The target is an HTH hxlR-type domain-containing protein from Bacteroidota.

Target sequence: MAKDFSKKKLCTDRCPLRIVMDRFGDKWSILIIMALSENGIMRFNELSTCIDGISLKVLSSTLRALEEDGFITRTVYPEVPPRVEYELSSIGHEMVPYIKEISEWAIRNFRTKLL

Starting nanobody, numbered sequentially: EVQLVESGGGVVQPGGSLRLSCAASGFTVSLNLMYWYRQAAGIERELIASIYTRGRTEYVDSVKGRFTISRDNSENTMYLQMNSLRAEDTGLYYCAKVGFILSARGLREKEGGYWGQGTLVTVSS

The predicted pose of the binder on its target:
Amino acid sequence: MAKDFSKKKLCTDRCPLRIVMDRFGDKWSILIIMALSENGIMRFNELSTCIDGISLKVLSSTLRALEEDGFITRTVYPEVPPRVEYELSSIGHEMVPYIKEISEWAIRNFRTKLL
Amino acid sequence: EVQLVESGGGVVQPGGSLRLSCAASGFTVSLNLMYWYRQAAGIERELIASIYTRGRTEYVDSVKGRFTISRDNSENTMYLQMNSLRAEDTGLYYCAKVGFILSARGLREKEGGYWGQGTLVTVSS
Repeated sequence: MAKDFSKKKLCTDRCPLRIVMDRFGDKWSILIIMALSENGIMRFNELSTCIDGISLKVLSSTLRALEEDGFITRTVYPEVPPRVEYELSSIGHEMVPYIKEISEWAIRNFRTKLL
Repeated sequence: EVQLVESGGGVVQPGGSLRLSCAASGFTVSLNLMYWYRQAAGIERELIASIYTRGRTEYVDSVKGRFTISRDNSENTMYLQMNSLRAEDTGLYYCAKVGFILSARGLREKEGGYWGQGTLVTVSS
């Protein structure tokens, strides 16, 4: 039986590293989280305007994924037409300092190359 | 909403000192990467000093040892202490906050951030 020698699988479908990479490895997720951190509650069109270069399809799918993973809260107000708002959840807020730390590390080490 | 107001500029003789202030509202200075820039007439803005969220500071060589960046959390204010001023230090001084609502270009110093209106420093005899 080969199970006792085995190479450790780094990730399965639900490993914490895979989940982290799906959100940290996706620039649109990071930008949406930071937009909500800087501005608070935002509507879809406000996010679309705020994040330069994002397509509406990508914004929609990314917001859905962030909501599914628990980083944002989507609230629908029963108006005509319905008003939909997005905001960071408590877990979303907790992620922001880590994003800032990585960003500052990158700026400090790569500023000239990023210009 | 984010606002930055620079103050403390003025006319000073060579060898003199000035302390610039950057009063911030709409965010917490100690939780953000903050910059000082200066702009001489006809020249693009030059990054001269940085203070990181953990308090690390960096300076361009031309001001190192003469300028000190600092912050006061109780006042939500950043400072630039300028000593041994020279004529070439004359210019408009800006404080800045890095904005995180950005495309990939937003990490570039001239495109992605919040700026004050500037405070004028004139070093002349």

Nothing here was measured; structures and binding effects alike are computational predictions.

## Trial 1: position 52

Y to F at position 52 in CDR2 seems to diminish predicted affinity. The tyrosine rests against target E104 and R108 and hydrogen-bonds to R111. Phenylalanine yields no reliable pose, suggesting that the ring needs its hydroxyl.

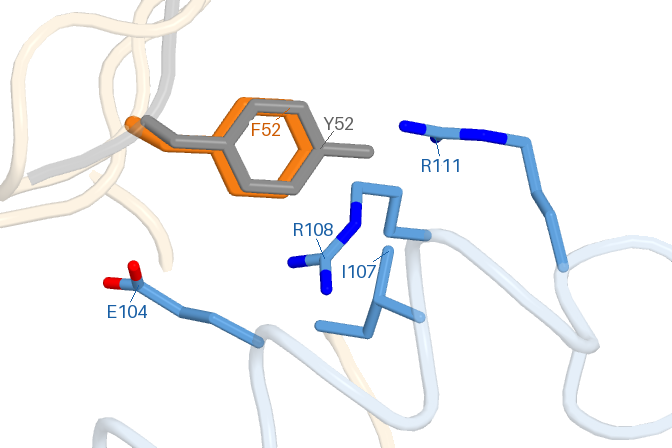
Y to F at position 52, with the old side chain gray, the new one orange, and target E104, I107, R108 and R111 blue. Only one of the repeated predictions is pictured each time, with dashes for its possible hydrogen bonds; the text counts only contacts that most of the models share.

## Trial 2: position 54

Were the binder to take on R to S at position 54, the predicted result would be weaker binding. This CDR2 arginine forms a salt bridge with target E101. The serine variant cannot be placed confidently, so the starting design may depend on that charge pair.

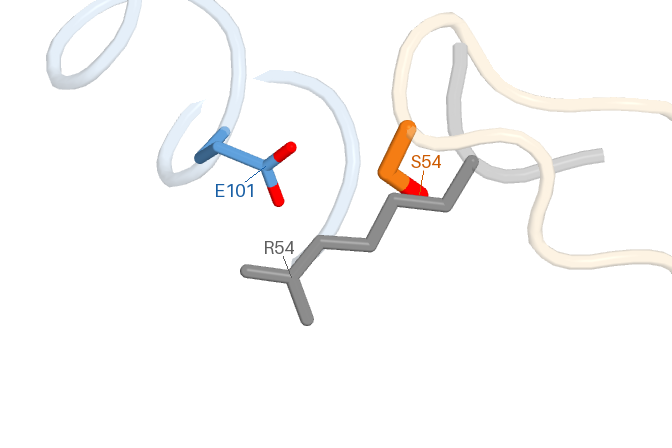
R to S at position 54, beside target E101.

## Trial 3: position 53

Under T to I at position 53 in CDR2, computed affinity moves downward. Threonine hydrogen-bonds to target E104 through both backbone and side chain. Isoleucine gives no dependable pose, plausibly because it offers the carboxylate hydrocarbon in place of a hydroxyl.

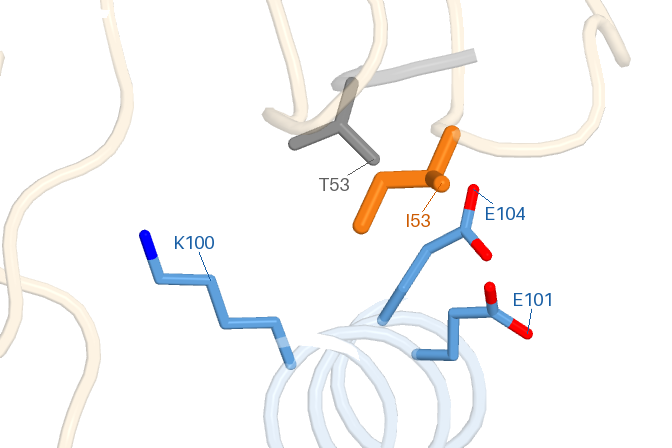
T to I at position 53, with target K100, E101 and E104.

## Trial 4: position 56

With R to I at position 56 in CDR2, modelled binding appears enhanced. Arginine puts a positive charge beside target R108; isoleucine keeps the contact and presumably relieves the repulsion. Elsewhere, binder Y35 gains a hydrogen bond to target R111, and binder L102 meets target M34 and I51. This variant becomes the baseline.

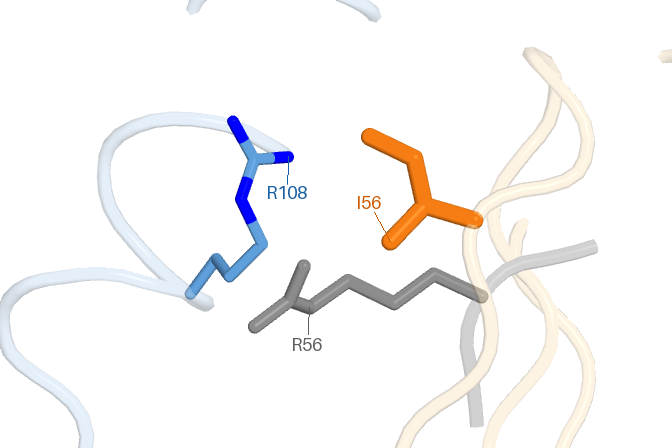
R to I at position 56, beside target R108.

## Trial 5: position 104

It would seem that A to M at position 104 leaves predicted affinity lower. This CDR3 alanine nestles against target W28 and G53, with backbone hydrogen bonds to K27 and D52. With methionine the binder shifts, the new residue only grazes target S103, and binder L102 leaves target L31 and M34. Methionine is probably too large.

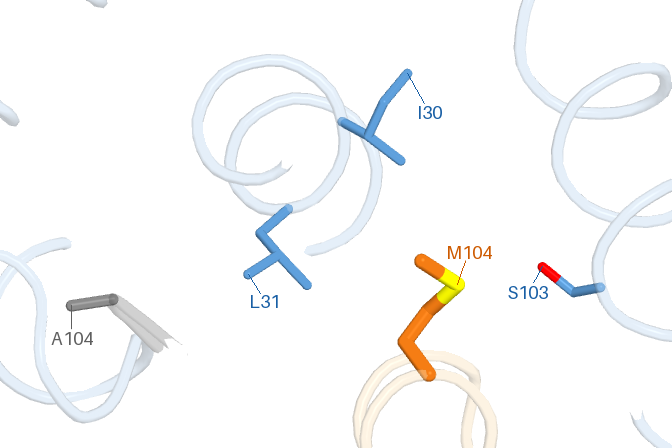
A to M at position 104, with the old binder overlaid on the new pose near target I30, L31 and S103.

## Trial 6: position 102

L to F at position 102 in CDR3 seems to enhance predicted affinity. Leucine sits on a hydrophobic patch of target L31, M34, A35 and I51, its backbone hydrogen-bonded to that of D52. Phenylalanine keeps all this and also reaches E38 and C50, apparently filling the site better. Binder F100 picks up target E38, and binder L107 picks up target L31. The edit joins the baseline.

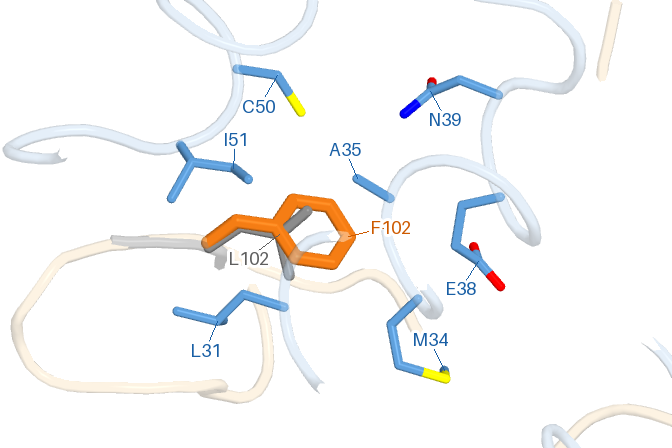
L to F at position 102, among target L31, M34, A35, E38, C50 and I51.

## Trial 7: position 54

Were this baseline to take on R to S at position 54, the expected result would be essentially unchanged binding. Serine gives up the salt bridge to target E101 and merely brushes E104. Unlike in trial 2, the improved interface may now compensate. Arginine stays.

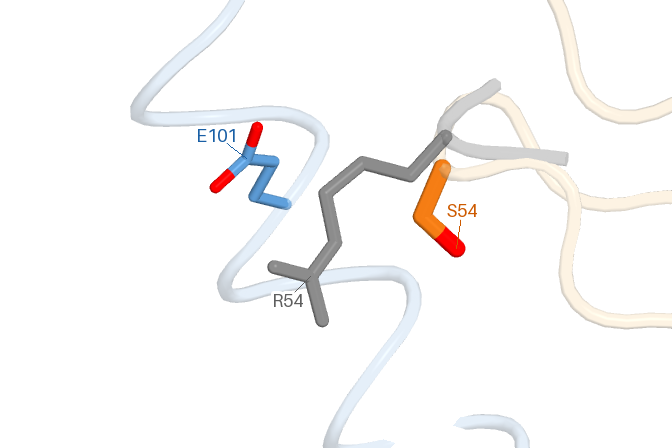
R to S at position 54, near target E101.

## Trial 8: position 32

Under N to R at position 32 in CDR1, computed affinity moves sharply downward. Asparagine only skims target E38 and K100, yet arginine leaves no credible pose. Such light contacts do not explain the loss, though crowding or repulsion from K100 could contribute.

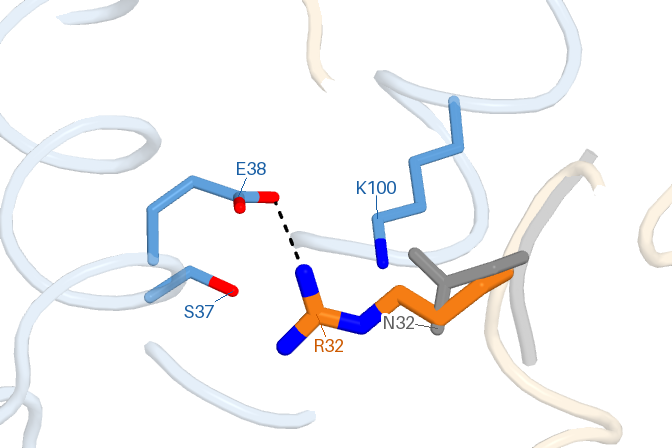
N to R at position 32, with target S37, E38 and K100.

## Trial 9: position 104

In the presence of A to S at position 104, modelled binding appears unaffected. Serine preserves alanine's packing and backbone hydrogen bonds, although binder L33 loses touch with target E104. Set beside methionine, this suggests that small size is what matters. The baseline keeps alanine.

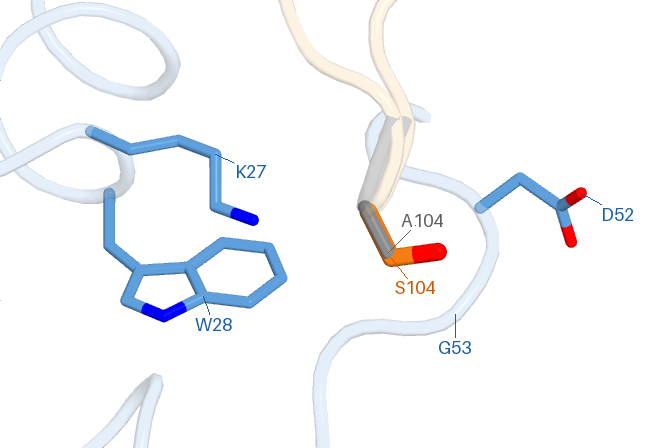
A to S at position 104, with target K27, W28, D52 and G53.

## Trial 10: position 58

It would seem that E to Y at position 58 leaves predicted affinity far lower. This CDR2 glutamate lies against target R108, and in the starting design it also paired with R111. Tyrosine yields no trustworthy pose, perhaps because a bulky neutral ring suits this basic patch poorly.

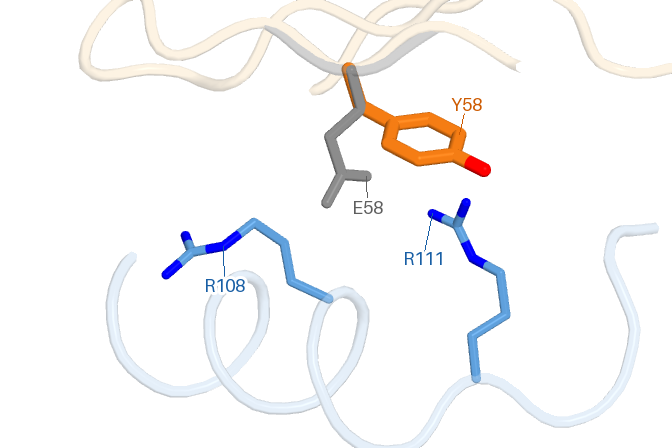
E to Y at position 58, overlaid on the earlier pose beside target R108 and R111.

## Trial 11: position 113

G to F at position 113 in CDR3 seems to diminish predicted affinity greatly. Glycine has no lasting target contact. Phenylalanine reaches target L115, but the binder shifts: its F102 loses target I51 and the bond to D52, and its A104 loses the bond to target K27. The loop may need glycine's flexibility.

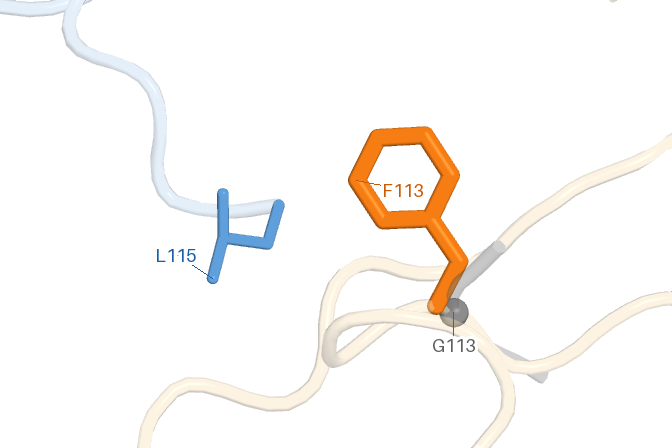
G to F at position 113, beside target L115.

## Trial 12: position 33

Were the binder to take on L to D at position 33, the predicted result would be a large loss of binding. This CDR1 leucine leans on target E104 and I107. Aspartate gives no convincing pose, likely because it removes hydrophobic surface and brings negative charge toward E104.

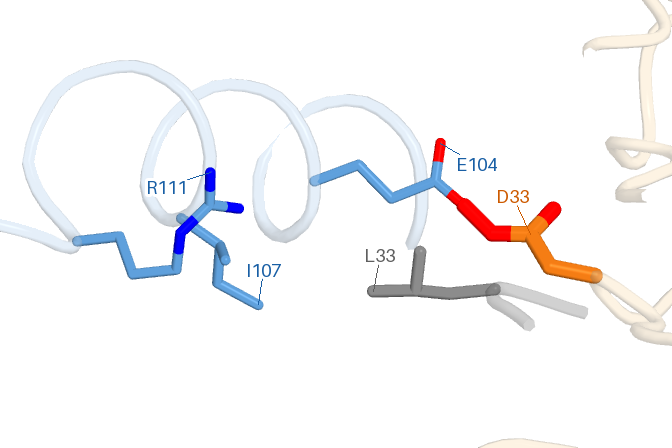
L to D at position 33, with target E104, I107 and R111.

## Trial 13: position 106

Under G to S at position 106 in CDR3, computed affinity drops steeply. Glycine just grazes target L31, while serine makes no stable contact. The binder repositions, pulling its F102 off target L31 and I51 and its A104 off target G53. Glycine may permit a backbone shape that serine disfavors.

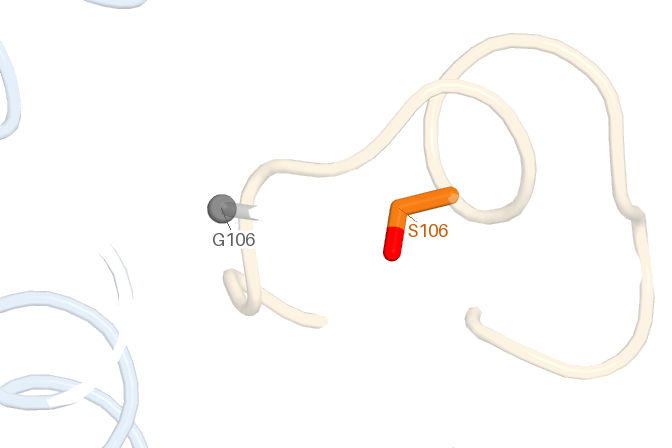
G to S at position 106, with the old binder overlaid on the new pose.

## Trial 14: position 100

With F to Y at position 100 in CDR3, modelled binding appears enhanced. Both rings lie against target M34 and E38, and binder Y35 actually loses its hydrogen bond to target R111, so the contacts do not explain the gain. A hydroxyl might simply suit this partly polar spot. The edit enters the baseline.

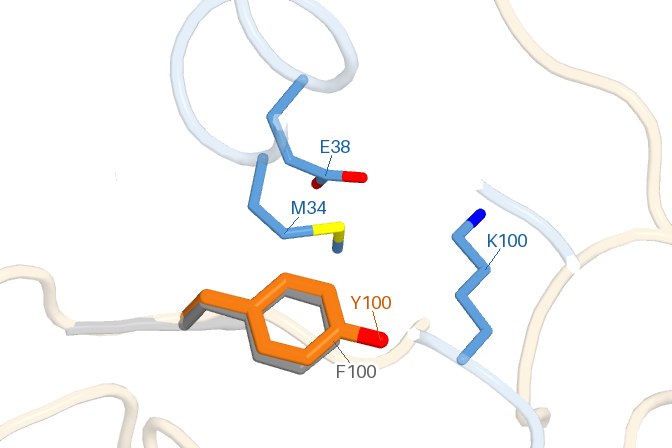
F to Y at position 100, with target M34, E38 and K100.

## Trial 15: position 53

It would seem that T to Y at position 53 leaves predicted affinity lower. Tyrosine reaches target P97 and E101 and retains the backbone bond to E104, but forfeits threonine's side-chain hydrogen bond and packing there. As with isoleucine, the likely cost is losing a short, well-placed hydroxyl.

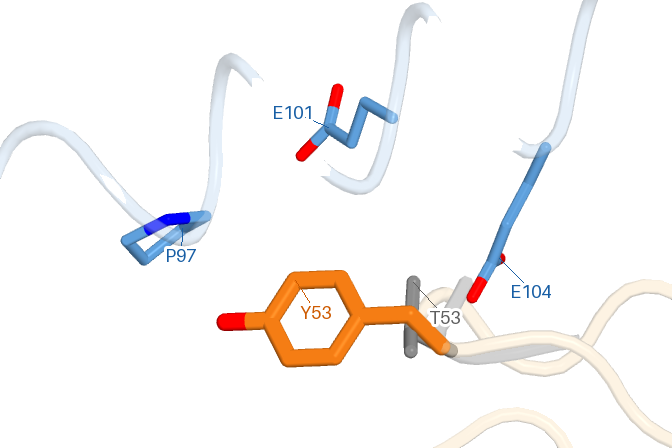
T to Y at position 53, with target P97, E101 and E104.

## Trial 16: position 54

On the current baseline, R to S at position 54 seems to leave predicted affinity intact. Only glancing contacts with target E101 and E104 replace the salt bridge, which again looks dispensable once other positions improve. The edit is not kept.

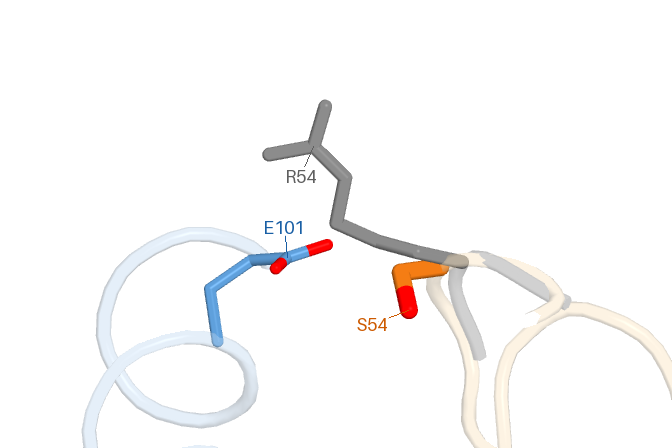
R to S at position 54, next to target E101.

## Trial 17: position 54

Were the binder to take on R to K at position 54, the expected result would be no real change in binding. Lysine, also long and positive, reproduces arginine's packing and salt bridge with target E101. The baseline stands.

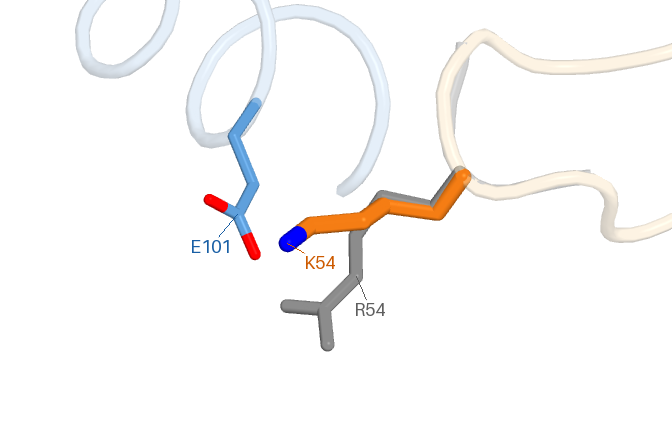
R to K at position 54, beside target E101.

## What the predictions favor

The best design comes from trial 14 and carries R to I at position 56, L to F at position 102 and F to Y at position 100. It is predicted to bind far better than the start, with moderate confidence in the modelled interface.

Final sequence: EVQLVESGGGVVQPGGSLRLSCAASGFTVSLNLMYWYRQAAGIERELIASIYTRGITEYVDSVKGRFTISRDNSENTMYLQMNSLRAEDTGLYYCAKVGYIFSARGLREKEGGYWGQGTLVTVSS

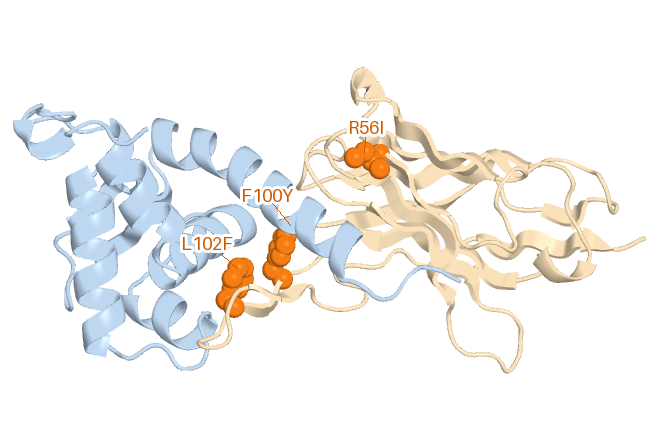
The final complex, with the target pale blue, the binder pale orange and side chains that differ from the start as orange spheres.

In CDR3, the predictions favor aromatic rings: binder F102 on the target's L31, M34, A35 and I51 patch, and binder Y100 against target M34 and E38. Position 104 does best small, as alanine or serine, with its backbone bonded to target K27 and D52.

In CDR2, they favor hydroxyls on binder Y52 and T53, bonding to target R111 and E104 respectively, and an uncharged, hydrophobic residue at 56 against target R108. Positive charge at binder position 54 matters in the starting design but looks optional later. In CDR1, hydrophobic L33 is preferred to an acid beside target E104.

The predictions also argue against arginine at binder position 32, tyrosine at 58 and bulk at 104. Binder G106 and G113 are best left alone: they contribute little direct contact, yet the replacements tried pull CDR3 away from its modelled anchors.